An asparagine at the start of a helix lies amid the site considered here, on the transcriptional regulator MraZ from Nitrospiraceae. Hydrophobic side chains lie to one side of it and a polar loop to the other, and a 76-residue minibinder lays two helices across this surface. Every structure and outcome below is a computed prediction, and none comes from a laboratory measurement.

Target sequence: MFAGQYYCKIDEKGRFVVPSPIREEIETRGNNLMFLKGQDMPVSAYTNPEWVNILEKAKQSLDEDQRRLFMYHMVSEASGSEMDKAGRILIPGRLRKLIPVDEDQEVVVVGMFHRLEVWNPSEWRRFVHKNEETFEHNMGKIQSLL

Starting binder: DEEWIALLEQYLAQLRSQYASVKRKFEEFEEEAGGDNGPDAEKVRKKYRRQIKQHEESIERLEKLIAEAKEEAANQ

The asparagine is the target's Asn48, met by the binder's first helix through Tyr11, Leu15 and Gln18. Each trial changes a binder residue and is compared with the baseline, the best design so far.

## Trial 1: E68R

E68R reverses the charge of a second-helix glutamate that forms a salt bridge with the target's Lys59. The change is predicted to be harmless, and the baseline stands. Arg68 finds no lasting partner, so the bridge probably contributes little, perhaps because the binder's Glu72 also pairs with that lysine.

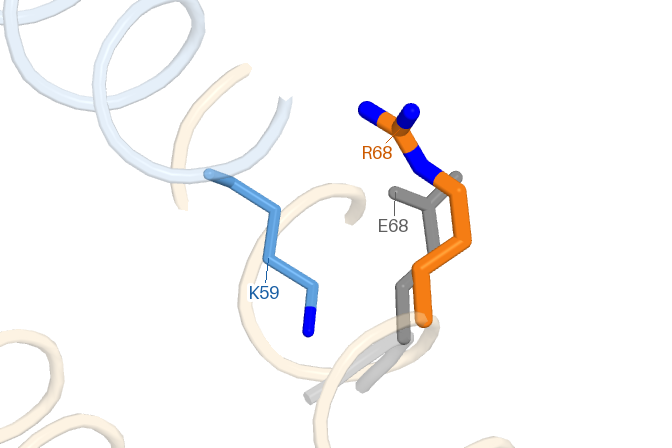
E68R beside the target's Lys59, with the old side chain in gray, the new one in orange and target residues in blue. In every panel, a dashed line is a polar contact in that particular model; a bond that most other predictions lack is treated as absent in the text.

## Trial 2: L62I

In the second helix, L62I replaces a leucine that only grazes the target's Leu55. The design ranks better and becomes the baseline. Ile62 rests against the target's Val52. The two side chains are isomers, so the gain likely comes from shape: branching nearer the backbone seems to put hydrophobic surface within reach of the valine.

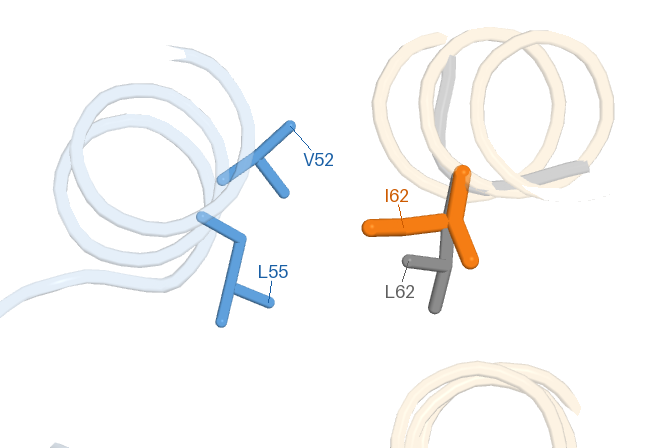
L62I with the target's Val52 and Leu55.

## Trial 3: L15H

The binder's Leu15 lies against the target's Asn48, and L15H substitutes a polar ring. The result is far less likely to bind, by the model, and is dropped. His15 still touches Asn48, but the binder's Tyr11 loses its hydrogen bond there, while its Leu8 and Gln18 lose packing on the target's Leu55 and Asn32. The ring may unsettle the seating of the first helix.

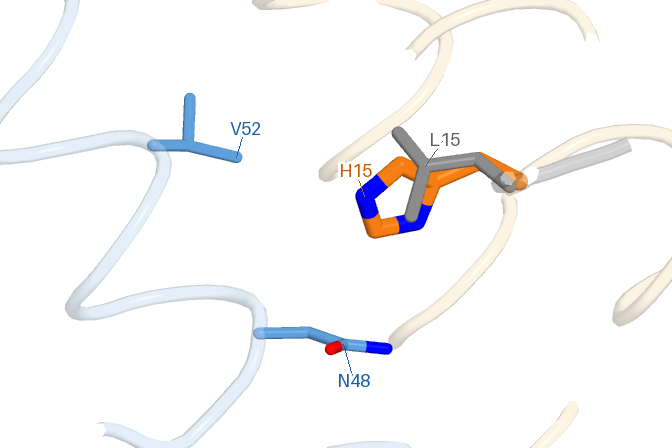
L15H with the target's Asn48 and Val52.

## Trial 4: H55I

H55I alters the second-helix histidine that covers Gly30 in a target loop. The ranking is about the same, so histidine stays. Ile55 covers the glycine too, suggesting that this contact needs no particular chemistry. The binder's Trp4 and Leu8 slip off the target's Ala58 and Leu55 without evident cost.

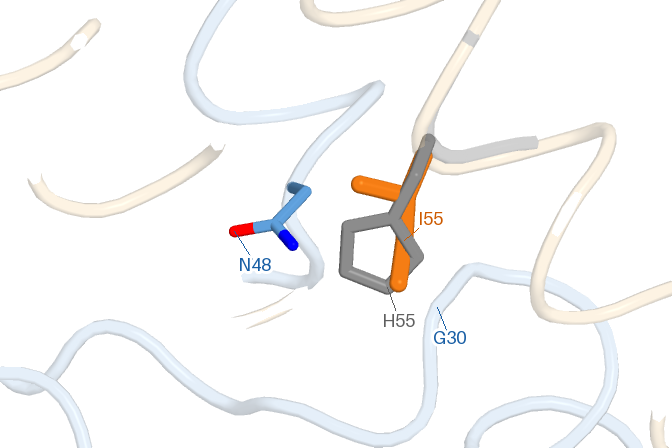
H55I with the target's Gly30 and Asn48.

## Trial 5: L15I

L15I swaps the leucine against the target's Asn48 for its isomer. This ranks worse and is set aside. Ile15 keeps the contact, yet the hydrogen bond from the binder's Tyr11 to Asn48 disappears. Hydrophobicity alone seems insufficient, and leucine's shape may be what lets the neighboring tyrosine sit well.

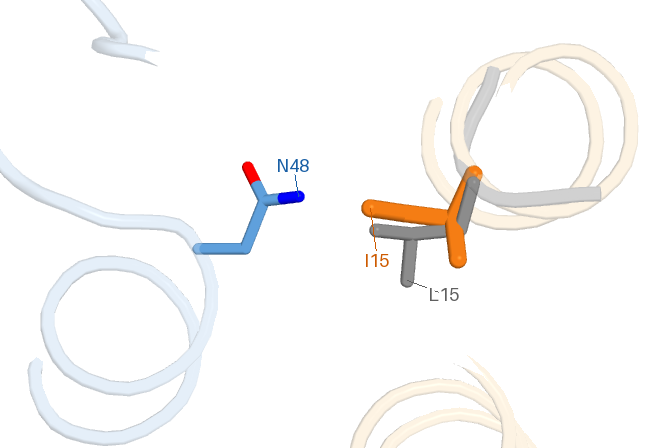
L15I with the target's Asn48.

## Trial 6: E68Q

E68Q removes the charge from the binder's Glu68, which in the current baseline only brushes the target's Lys59. By the model, binding is about as likely as before, and the change is not kept. Gln68 makes no stable contact, while the binder's Trp4 picks up the target's Leu55. Negative, positive and neutral residues all appear acceptable here.

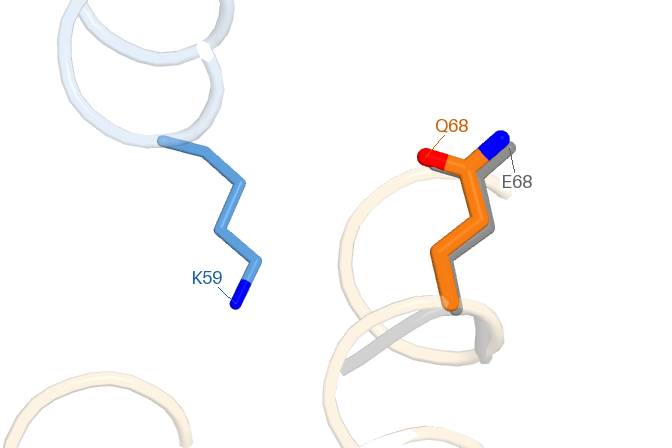
E68Q with the target's Lys59.

## Trial 7: W4E

Early in the first helix, Trp4 spreads over the target's Ala58, Lys59, Arg67, Phe70 and Met71. W4E puts a smaller, acidic residue there. The change is predicted to be harmless, though tryptophan is retained. Glu4 forms a salt bridge with Arg67 and still touches Met71, and the binder's Leu8 moves from the target's Leu55 to Met71. The charge pair plausibly offsets the lost aromatic surface.

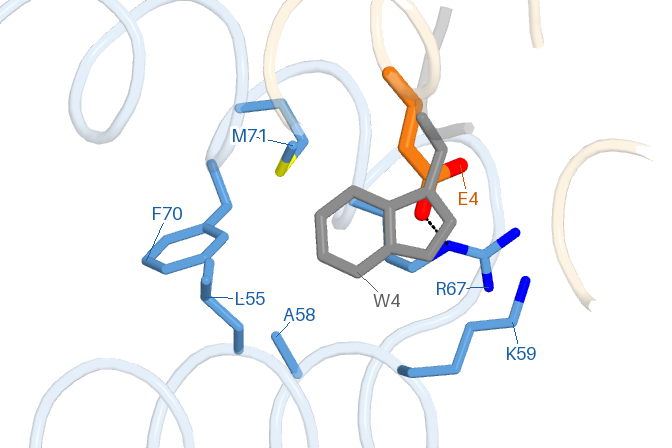
W4E with the target's Ala58, Lys59, Arg67, Phe70 and Met71.

## Trial 8: E60A

E60A trims a second-helix glutamate that has no persistent contact with the target. The design ranks level with the baseline, which is unchanged. Ala60 also stays clear of the target, as expected of a position outside the interface. Some packing lapses elsewhere, with no apparent penalty.

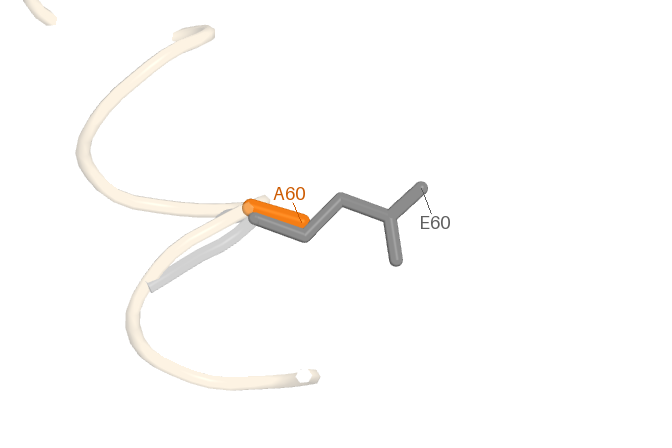
E60A, with no target residue near enough to be drawn.

## Trial 9: Q51Y

The binder's Gln51, in the second helix, hydrogen-bonds to the backbone of the target's Glu27. Q51Y exchanges its amide for an aromatic ring. The change is predicted to be harmful and is discarded. Tyr51 leans on the target's Glu27 and Asn31 without that bond, and the binder's Gln54 leaves the target's Pro49. Added bulk seems a poor substitute for a well-placed backbone bond.

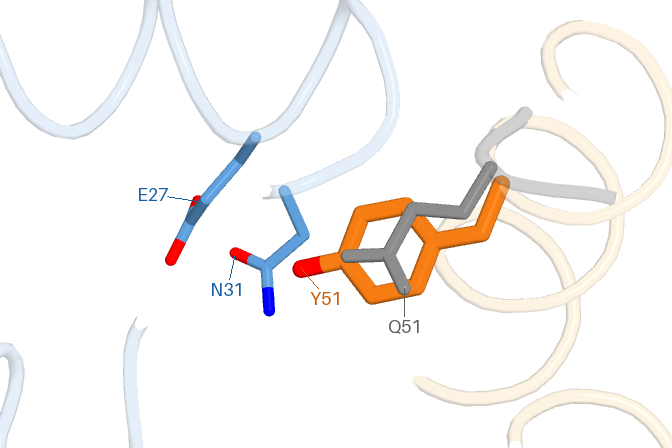
Q51Y with the target's Glu27 and Asn31.

## Trial 10: H55F

H55F replaces the binder's histidine over the target's Gly30 with a nonpolar ring. It ranks neither better nor worse, and the baseline holds. Phe55 sits on the glycine just as histidine and isoleucine do. Glycine has no side chain to complement, which may explain the tolerance.

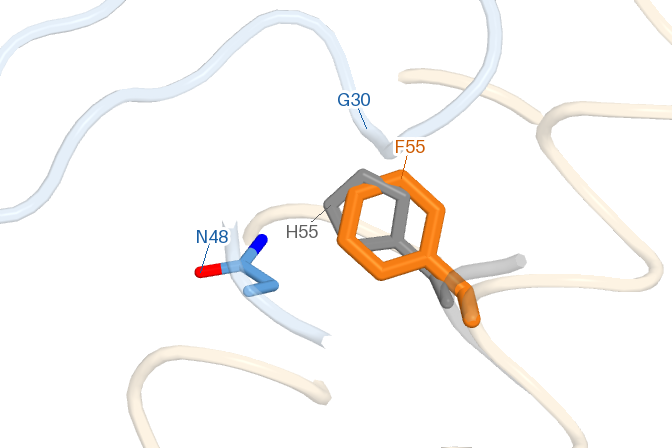
H55F with the target's Gly30 and Asn48.

## Trial 11: L15E

L15E brings an acid to the spot where the binder's leucine meets the target's Asn48. The design ranks far worse and goes no further. Glu15 hydrogen-bonds to Asn48, but the binder's Tyr11 no longer does, and its Trp4 and Leu8 lose some packing. A new salt bridge from the binder's Arg50 to the target's Glu24 does not rescue it. Partly burying a charge probably costs more than the new bonds return.

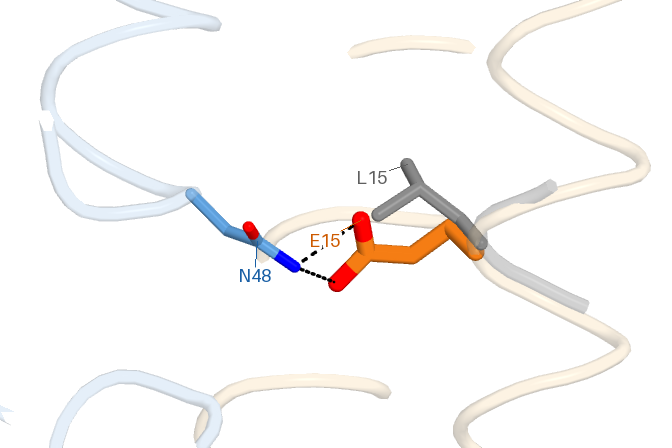
L15E with the target's Asn48.

## Trial 12: L7M

In the first helix, Leu7 contacts the target's Met71 and Val75, and L7M gives it a longer, unbranched side chain. The design is more likely to bind, by the model, and takes over as the baseline. Met7 keeps Val75 and trades Met71 for the target's Leu55. Its flexibility may let it fit this hydrophobic patch more closely.

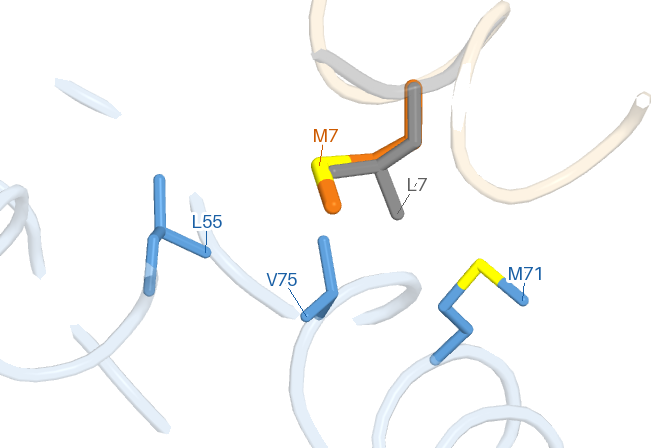
L7M with the target's Leu55, Met71 and Val75.

## Trial 13: L15N

With L15N, a small amide replaces the binder's leucine against the target's Asn48. The change is predicted to be very harmful, so leucine stays. Asn15 scarcely reaches Asn48, and the hydrogen bond from the binder's Tyr11 is again missing. Although its branching resembles leucine's, asparagine likely offers too little nonpolar surface.

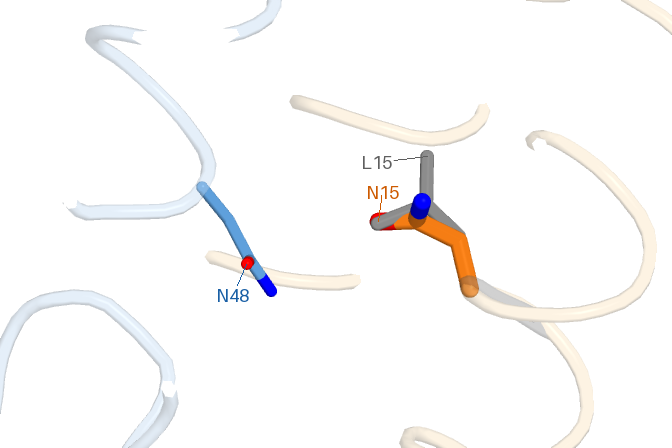
L15N with the target's Asn48.

## Trial 14: W4Q

The binder's Trp4 now lies on the target's Lys59, Arg67, Phe70 and Met71, and W4Q substitutes a neutral amide. This design ranks worse and is not adopted. Gln4 hydrogen-bonds to Arg67 and touches Met71, while the binder's Met7 shifts from the target's Leu55 and Val75 to Tyr72. A neutral bond may compensate for the ring less well than glutamate's salt bridge, though the two trials use different baselines.

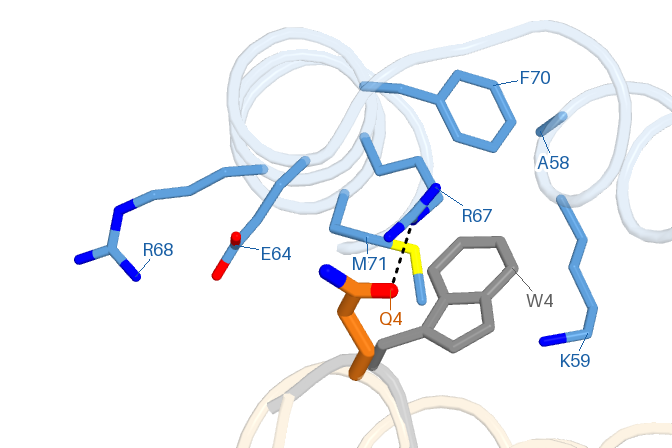
W4Q with the target's Lys59, Arg67, Phe70 and Met71.

## Trial 15: L15I

L15I is now tested with Met7 in the binder, again replacing the leucine on the target's Asn48. By the model it is less likely to bind, and the baseline remains. Ile15 touches Asn48, but the binder's Tyr11 loses its hydrogen bond, as with every replacement here. The repetition supports the inference that leucine helps hold this arrangement together.

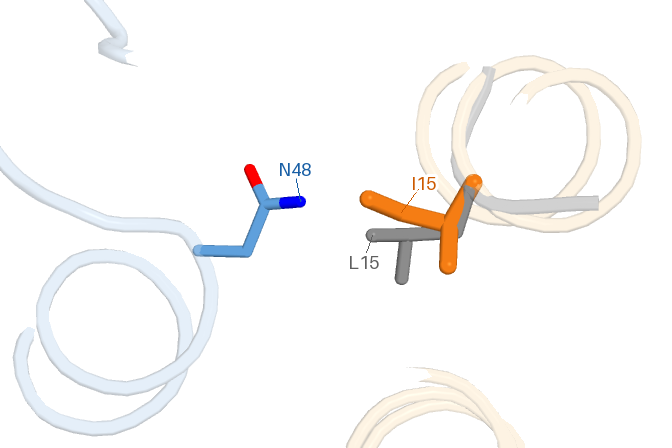
L15I with the target's Asn48.

## Trial 16: S58D

Midway along the second helix, Ser58 only skims the target's Asn48, Pro49 and Val52. S58D makes it larger and acidic. The change is predicted to be helpful and enters the baseline. Asp58 presses against those same residues, and the binder's Gln54 regains the target's Pro49. Better filling of the gap is a likely reason, since the aspartate shows no salt bridge or hydrogen bond to the target.

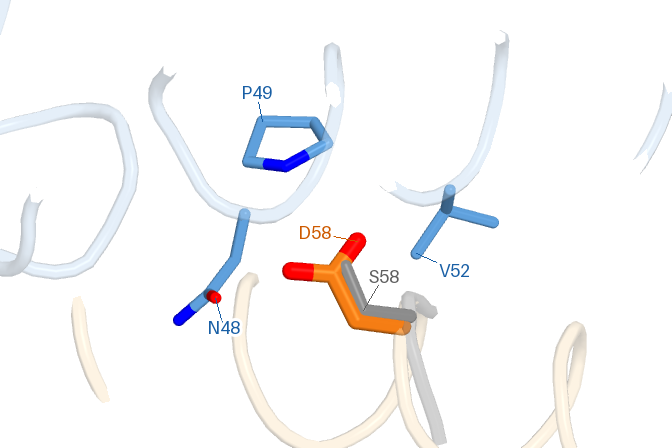
S58D with the target's Asn48, Pro49 and Val52.

## Trial 17: L65A

L65A shortens a second-helix leucine that lies across the target's Leu55, Glu56 and Lys59. The ranking is essentially unchanged, and leucine is retained. Ala65 has no lasting contact with the target. The contacts do not explain why this loss costs so little.

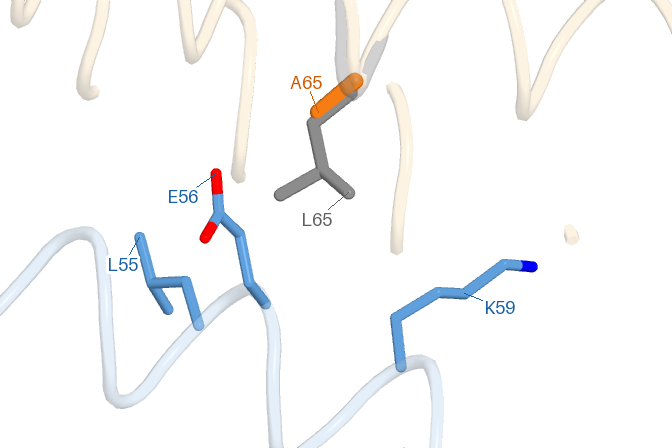
L65A with the target's Leu55, Glu56 and Lys59.

## What the target wants

The best design carries L62I, L7M and S58D. It ranks far better than the start, and its interface is predicted with confidence.

Final binder: DEEWIAMLEQYLAQLRSQYASVKRKFEEFEEEAGGDNGPDAEKVRKKYRRQIKQHEEDIERIEKLIAEAKEEAANQ

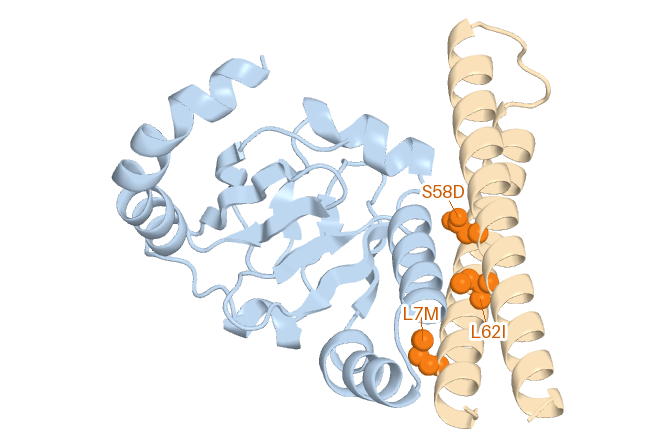
The final complex, with the target in pale blue, the binder in pale orange and the side chains that differ from the start as orange spheres.

The predictions favor close packing around the target's Asn48 and Val52. In the binder, that means leucine at position 15, aspartate at 58 and isoleucine at 62. Tyr11, itself never varied, hydrogen-bonds to Asn48 in the best design and lies on the target's Met34, Trp51 and Leu55.

On the target's hydrophobic patch, they favor flexible methionine at binder position 7 and broad aromatic cover at 4, where glutamate paired with the target's Arg67 is a possible alternative. Toward the target's loop, glutamine at binder position 51 supplies a backbone hydrogen bond. Binder positions 55, 60, 65 and 68 tolerate the replacements tried.

The choices to avoid, by these predictions, are isoleucine and especially polar or charged residues at binder position 15, glutamine at 4, and tyrosine at 51.